The antibody covers a patch of ribosomal protein uL24 from Gluconobacter oxydans where strands and loops present greasy side chains among lysines and arginines. The binder is an Fv, a pair of heavy-chain and light-chain variable domains. All structures and binding outcomes here come from computation, and none has been measured.

Target sequence: MAARIKKGDQVLVLSGKSRGVRGEVLAVMPKAEKAVVRGVAVAKRHTKPNRMGGEGGIIEREMPIHLSNLKLVDPKSGKPTRVGFRILEDGRKVRVAKATGEVIEG

Starting Fv: VH: QVQLVQSGAEVKKPGSSVKVSCKASGYIFDDSTISWVRQAPGQGLEWMGRIILFWDITNYAQKFQGRVTITADKSTSTAYMELSSLRSEDTAVYYCARTAPEREYDLAMDYWGQGTTVTVSS VL: QSVLTQPPSASGTPGQRVTISCSGSSSLDGRVDFNWYQQLPGTAPKLLIYDNNKRLRGVPDRFSGSKSGTSASLAISGLQSEDEADYYCAALDEDLEELVFGGGIKLTVL

This is the structural model for those sequences.
């Protein structure tokens, strides 16, 4: 199954409190249909100070967000795009920008 | 200092289950990932799955899907791996290993438990 | 069919430089990152290299990693007898959400 959004992509957030923010995809969770995007949906969590394993404190982490809330930013044009696929002559399946048909590298 | 201490060796009969524990200390357990990796005698390393403790998300290698369950108890900083329907080919050393939060996106495992030998025999 | 392929063995003499290879299958994305592990006999694996070429704290600088596309290499300069071990490359298959190890390579120091 070919992924429309991959680690390392730039994406636009389409909904929620981070709507309109662009960020790099840090991880994709295909089975959950979610991705983690740098600087997007950051949660803070207190940890107890007397727990074995370290000092207490505040930890921060990007929360996974559903892929339906993300749109790929074409690295060539800098514009958000829908993703299609093309099979190259050597049999590789590559992503393309649907509006232009251009290959999305990576 | 970071330590992962695993439960002791187990001898099991085919068809049974085994549950191995991994107690963590010296770091913030909840802000990490615990993976389970096994190694059959004379063989290479085989990743079984992981739990991302901050999100309580588990992923299992397809080979073990349906037989492995990875859990954790954050109050005791202990992770568990349970493998069911044991067969002789499940005889292996089972390791837990942690991934720090900055490495969870490539699953680099910087600290490992000592390993737990599980022998499955009739 | 292994996603990461390593030769089964390699050898070198003390003081020399050896290179240990790891070949990724075409199924891997070219943006894949590699980690390297050393396993001394009878012990748990130890992380040496992460993010293709970064040494974990405490790893001697004679160990270096590199990547070309879906292939990776671990170089050991100034080979020492204590470097005799099994070496594994590893990569995360993002599509399957699985960490994959190479088959391992036994390095013998002659």
């Amino acid at each position: 199954m070919a992924a429309r959004i991959k680690k390392g992509d730039q994406v636009l957030v389409l909904s929620g409190k981070s709507r309109g923010v662009r960020g790099e995809v840090l991880a994709v969770m295909p089975k959950a249909e979610k991705a983690v995007v740098r600087g997007v949906a950051v949660a803070k969590r207190h940890t107890k100070p007397n727990r074995m394993g370290g000092e207490g404190g505040i930890i921060e982490r990007e929360m996974p967000i559903h892929l339906s809330n993300l749109k790929l930013v074409d690295p060539k044009s800098g514009k958000p795009t829908r993703v299609g696929f093309r099979i190259l002559e050597d049999g590789r399946k590559v992503r393309v920008a649907k509006a232009t048909g251009e290959v999305i590298e990576g | 200092q970071v330590q992962l201490v695993q439960s002791g060796a187990e001898v099991k009969k085919p068809g049974s289950s085994v549950k191995v524990s991994c107690k963590a200390s010296g770091y913030i357990f909840d802000d990490s990932t615990i993976s389970w990796v096994r190694q059959a005698p004379g063989q290479g390393l085989e990743w079984m799955g992981r739990i991302i403790l901050f999100w309580d998300i588990t992923n299992y290698a397809q080979k073990f899907q349906g037989r492995v369950t990875i859990t954790a108890d954050k109050s005791t900083s202990t992770a568990y791996m349970e493998l069911s329907s044991l067969r002789s080919e499940d005889t292996a050393v089972y390791y837990c290993a942690r991934t720090a939060p900055e490495r969870e996106y490539d699953l680099a495992m910087d600290y490992w438990g000592q390993g737990t030998t599980v022998t499955v025999s009739s | 069919q292994s996603v990461l392929t390593q030769p089964p063995s390699a050898s070198g003499t003390p003081g020399q430089r050896v290179t240990i290879s790891c070949s990724g299958s075409s199924s891997l994305d070219g943006r894949v990152d590699f980690n390297w592990y050393q396993q001394l006999p009878g012990t748990a694996p130890k992380l040496l290299i992460y993010d293709n070429n970064k040494r974990l704290r405490g790893v001697p600088d004679r160990f270096s990693g590199s990547k070309s596309g879906t292939s990776a290499s671990l170089a050991i300069s100034g080979l020492q007898s204590e470097d005799e071990a099994d070496y594994y490359c590893a990569a995360l298959d993002e599509d399957l959400e699985e960490l994959v190890f190479g088959g391992g390579i036994k390095l013998t120091v002659l």

Numbering runs sequentially along each chain, without an antibody scheme. Each trial mutates the best design so far, the incumbent, and mutations carry forward only when the variant replaces it.

## Trial 1: A shorter acid

Light-chain E97, in CDR-L3, rests against target M29 and P30 and hydrogen-bonds to the backbone of target K31. How should E97D compare with the starting design?

Binding is predicted to be impaired. The variant cannot be placed reliably on the target, so its contacts are unknown. Aspartate is one carbon shorter and may lack the reach.

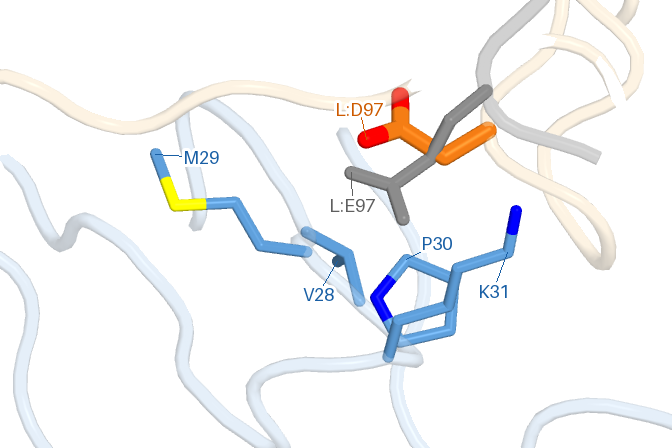
Light-chain E97D beside target M29, P30 and K31, with the old side chain gray, the new one orange and target residues blue. Here and below, any dashes link polar atoms that lie close in one sampled model; some don't hold up in repeat predictions, and the text doesn't count them.

## Trial 2: Changes in three loops

Heavy-chain I28 in CDR-H1 lies against target T47 and I59, heavy-chain P101 in CDR-H3 grazes target R61, and light-chain L99 has no lasting contact. Do I28T, P101E and L99V improve the fit?

No, predicted binding worsens. Threonine keeps T47 but loses I59. The new glutamate forms a salt bridge with R61 while heavy-chain E104 loses its own, so the added acid may merely replace an existing partner.

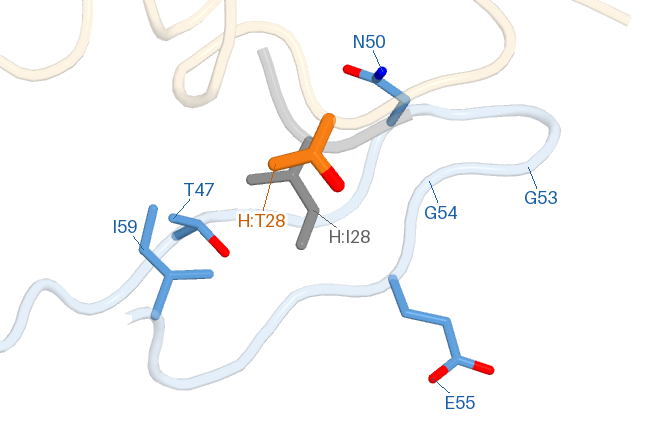
Heavy-chain I28T near target T47 and I59.

## Trial 3: A smaller aromatic

Heavy-chain W55 in CDR-H2 touches target M29, V36, R61, M63 and P64 and hydrogen-bonds to the E62 backbone. Light-chain D95 skims target A3 and P30. Is W55F with D95V a downgrade?

No, it is modelled as a lateral move, and the incumbent stays. Phenylalanine keeps R61, M63 and P64, suggesting that these are the ring's important partners. Valine only brushes P30.

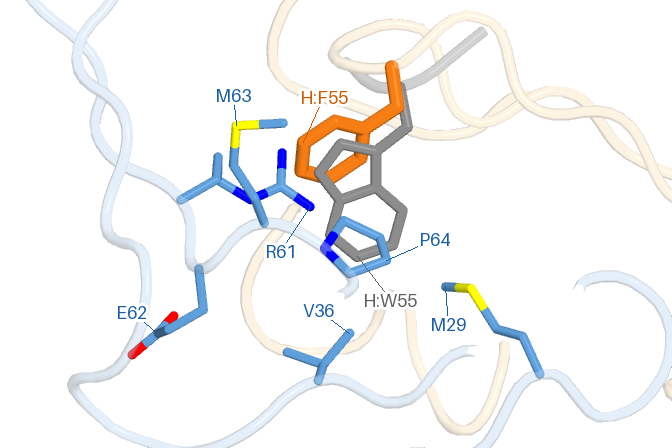
Heavy-chain W55F with target M29, V36, R61, M63 and P64.

## Trial 4: Replacing two acids

Heavy-chain D31 and E104 both form salt bridges with target R61, and D31 also touches target I59. What do D31R and E104Q do to binding?

It becomes weaker in the prediction. Both new residues still contact R61, but the salt bridges are gone and the new arginine puts positive charge beside positive charge. Poorer electrostatics is the likely cause, though the mutations' shares cannot be separated.

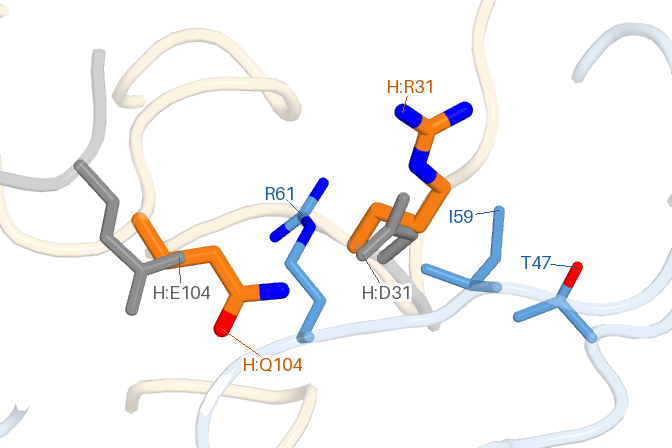
Heavy-chain D31R and E104Q around target I59 and R61.

## Trial 5: Across the heavy-chain loops

Heavy-chain Y27 has no stable contact, while heavy-chain I52 and D106 graze target M29 and K7 respectively. Would Y27N, I52M and D106E make the complex more or less stable?

Less stable, by prediction. The new methionine settles against M29, but salt bridges disappear between heavy-chain D31 and target R61, and between light-chain R31 and target D9. Those indirect losses may outweigh the packing.

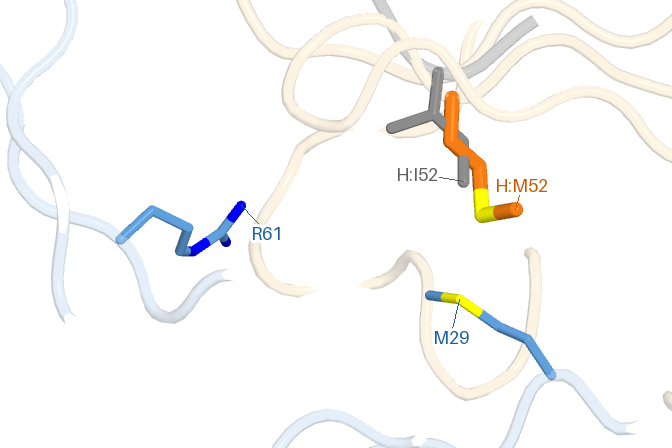
Heavy-chain I52M near target M29 and R61.

## Trial 6: Introducing two charges

Heavy-chain I57 touches target M29. Heavy-chain Y105 covers target L26, A27 and V36, and its backbone bonds to target K7. How should I57R with Y105E fare?

Binding is expected to be severely impaired, and no dependable bound structure emerges. Putting charges against nonpolar surface probably costs both packing and hydration, though either mutation could dominate.

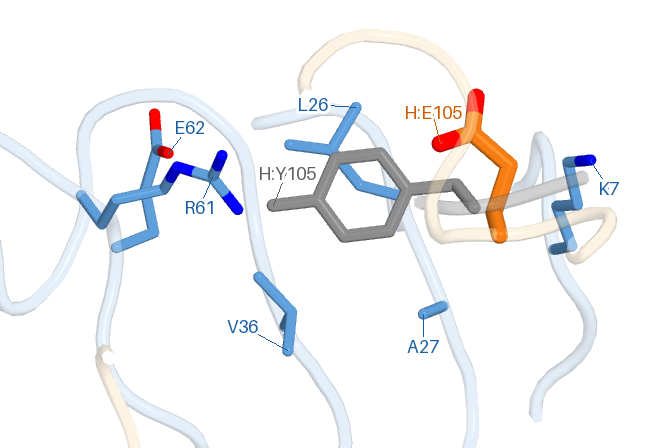
Heavy-chain Y105E with target K7, L26, A27 and V36.

## Trial 7: Greasier side chains

Heavy-chain D31 pairs with target R61, while neighboring S32 has no steady partner. Light-chain E94 touches target K7 and V28, hydrogen-bonding to the K7 backbone. Do D31M, S32W and E94I improve complementarity?

No, computed binding worsens. Methionine retains packing on target I59 but cannot form the salt bridge, tryptophan finds no lasting contact, and isoleucine merely grazes target P30. Polar interactions seem to be surrendered for little return.

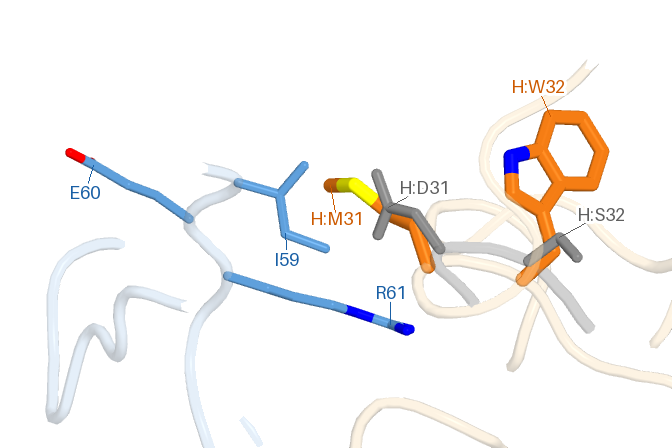
Heavy-chain D31M and S32W near target I59, E60 and R61.

## Trial 8: Threonine, tyrosine and glutamine

Light-chain R31 in CDR-L1 bridges to target D9 and bonds to the K7 backbone, but sits near the target's positive K6 and R95. Heavy-chain Y27 and P101 contribute little contact. Are light-chain R31Q and heavy-chain Y27T and P101Y a step down?

No, they are predicted to be a sideways step, and are not kept. The new tyrosine lies against target R61 and bonds to target E62, while threonine makes a backbone bond with target E55. Glutamine sheds both the repulsion and the salt bridge, so gains and losses plausibly cancel.

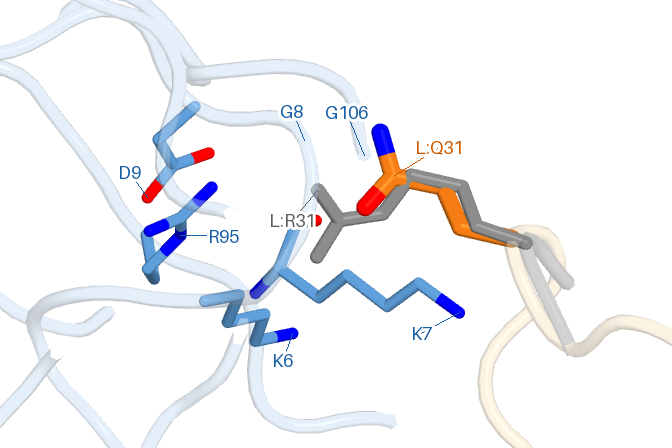
Light-chain R31Q among target K6, K7, D9, R95 and G106.

## Trial 9: Two smaller, one larger

Light-chain D29 forms a salt bridge with target K6. Neither heavy-chain A100 in CDR-H3 nor light-chain L92 in CDR-L3 consistently touches the target. What follows from D29S, A100G and L92W?

Predicted binding becomes much stronger, and this variant is the new incumbent. Local contacts do not explain it: the salt bridge is lost, glycine only skims target R61, and tryptophan has no steady target partner. Elsewhere, heavy-chain K23 gains target M52 and heavy-chain I28 gains target E55. The loops may have resettled, but no single mutation can take the credit.

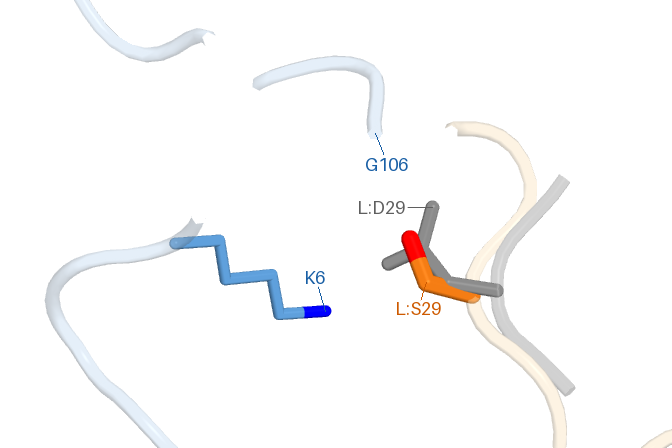
Light-chain D29S near target K6 and G106.

## Trial 10: Acid to amide

Heavy-chain D106 in CDR-H3 now has no persistent target contact. Would D106N leave the complex more or less stable?

Slightly more stable in the model, so it joins the incumbent. Asparagine hydrogen-bonds to target K7, and light-chain E94 gains packing against the same lysine, which may account for the small benefit.

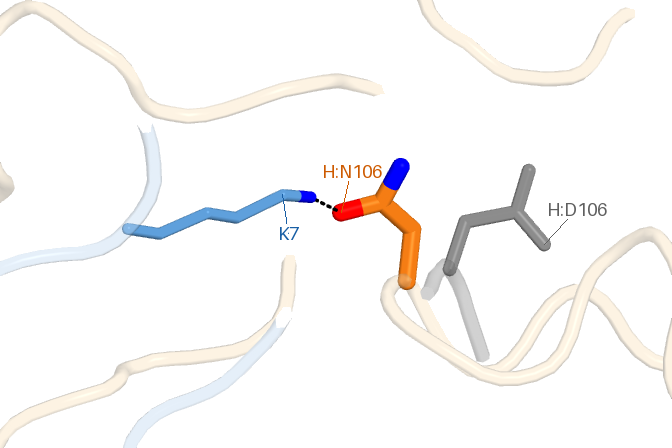
Heavy-chain D106N beside target K7.

## Trial 11: Proline to tryptophan

Heavy-chain P101 still only brushes target R61. Where should P101W stand against the incumbent?

Expected binding is comparable, and proline stays. Tryptophan does lie against R61, but heavy-chain I28 trades target E55 and G56 for M52. The ring appears to redistribute contacts without a net gain.

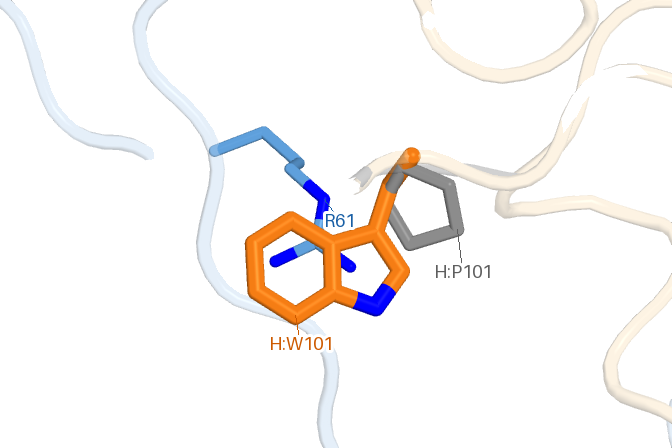
Heavy-chain P101W beside target R61.

## Trial 12: Aspartate in a new background

Light-chain E97 now contacts target M29, P30 and K31, keeping its hydrogen bond to the K31 backbone. Does E97D improve the fit here?

No, modelled binding worsens sharply. Aspartate still touches P30 and K31 but loses M29 and the hydrogen bond. With charge unchanged, both tests of this mutation point to glutamate's length as the useful feature.

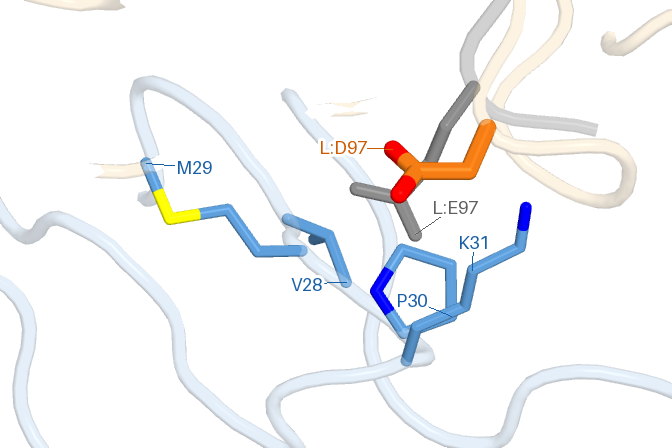
Light-chain E97D with target M29, P30 and K31.

## Trial 13: Serine to aspartate

Heavy-chain S32 in CDR-H1 lightly touches target R61. Should S32D count as a downgrade?

Yes, a predicted downgrade. Aspartate makes no steady contact despite the nearby arginine, and heavy-chain I28 loses target E55 and G56. An acid probably needs the right geometry to profit from a neighboring positive charge.

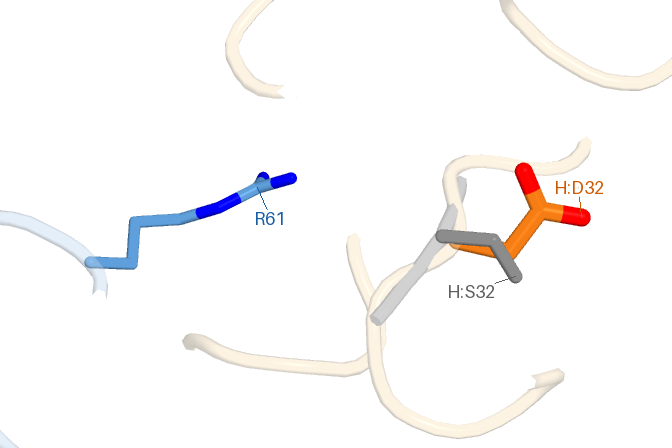
Heavy-chain S32D near target R61.

## Trial 14: Two changes in CDR-H3

Heavy-chain T99 has no regular target partner, while heavy-chain N106 hydrogen-bonds to target K7. What happens to binding with T99S and the reversion N106D?

It is computed to become slightly stronger, and both changes carry forward. Serine makes no steady contact and aspartate only grazes K7, so the contacts offer no explanation. This incumbent differs from the trial 9 design only by T99S, suggesting that serine helps, perhaps through loop shape.

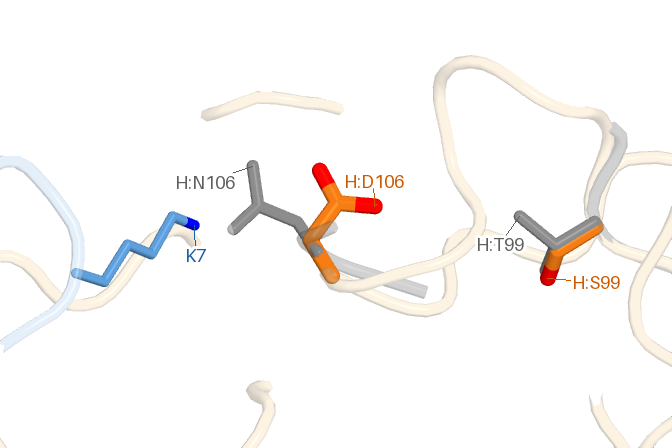
Heavy-chain N106D and T99S with target K7.

## Trial 15: Trimming both chains

Heavy-chain W55 now lies against target R61, M63 and P64, and light-chain E97 still holds target M29, P30 and K31. Would W55N with E97D raise or lower the complex's stability?

Predicted stability falls steeply. Asparagine retains only M63, and aspartate only P30. Lost packing is a plausible cause, but E97D was already very costly alone, so the effect of W55N remains uncertain.

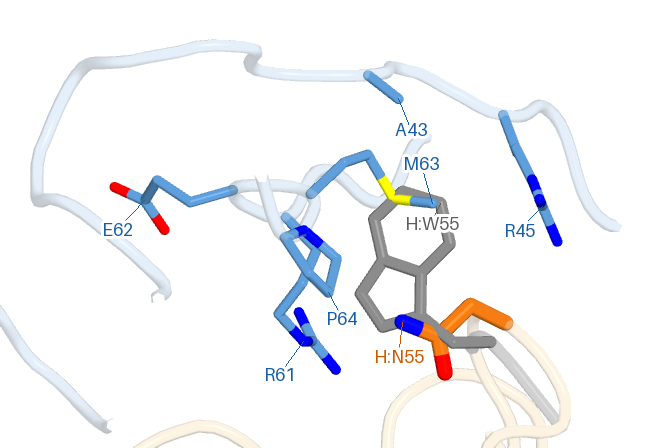
Heavy-chain W55N near target R61, M63 and P64.

## Trial 16: Two changes in CDR-H1

Heavy-chain Y27 skims target G53 and E55, and heavy-chain S32 skims target R61. How should Y27K with S32W compare with the incumbent?

Binding is expected to suffer, so neither is kept. Lysine just brushes target G54, tryptophan finds no steady partner, and heavy-chain D31 loses its salt bridge to R61. Bulk beside D31 may disturb the loop, although S32W is never tested alone.

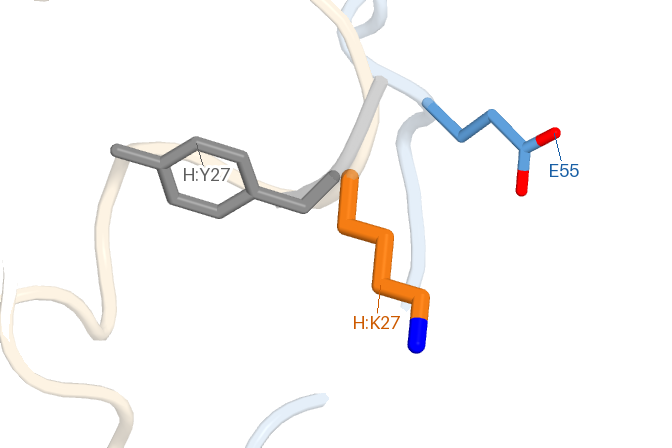
Heavy-chain Y27K near target E55.

## The resulting design

The best design comes from trial 14 and is predicted to bind far better than the start, with a confidently modelled interface. It carries heavy-chain T99S and A100G and light-chain D29S and L92W.

Final Fv: VH: QVQLVQSGAEVKKPGSSVKVSCKASGYIFDDSTISWVRQAPGQGLEWMGRIILFWDITNYAQKFQGRVTITADKSTSTAYMELSSLRSEDTAVYYCARSGPEREYDLAMDYWGQGTTVTVSS VL: QSVLTQPPSASGTPGQRVTISCSGSSSLSGRVDFNWYQQLPGTAPKLLIYDNNKRLRGVPDRFSGSKSGTSASLAISGLQSEDEADYYCAAWDEDLEELVFGGGIKLTVL

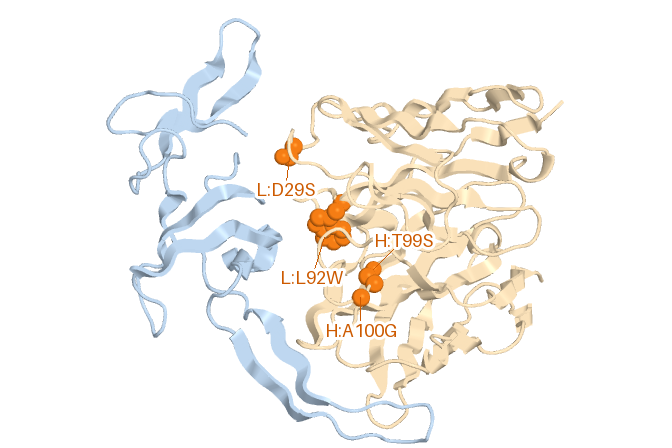
The whole final complex, with the target pale blue, the binder pale orange and side chains that differ from the start as orange spheres.

## What this target wants

The predictions favor well-placed acids: heavy-chain D31 and E104 at target R61, and light-chain D33 and E94 at target K7. Light-chain position 97 needs glutamate's reach to the backbone of target K31.

They also favor nonpolar cover. Heavy-chain I28 and F54 meet target I59, heavy-chain I57 meets target M29, and heavy-chain Y105 meets target A27 and V36. Heavy-chain position 55 suits an aromatic ring over target R61, M63 and P64, with phenylalanine apparently tolerated.

None of the retained mutations makes a steady target contact, so positions around these anchors look worth exploring, including small residues at the base of CDR-H3. The predictions argue against shortening light-chain E97 or making heavy-chain S32 acidic. Combined mutations also caution against enlarging that serine, removing the acids around target R61, or placing charges on the target's greasy patches.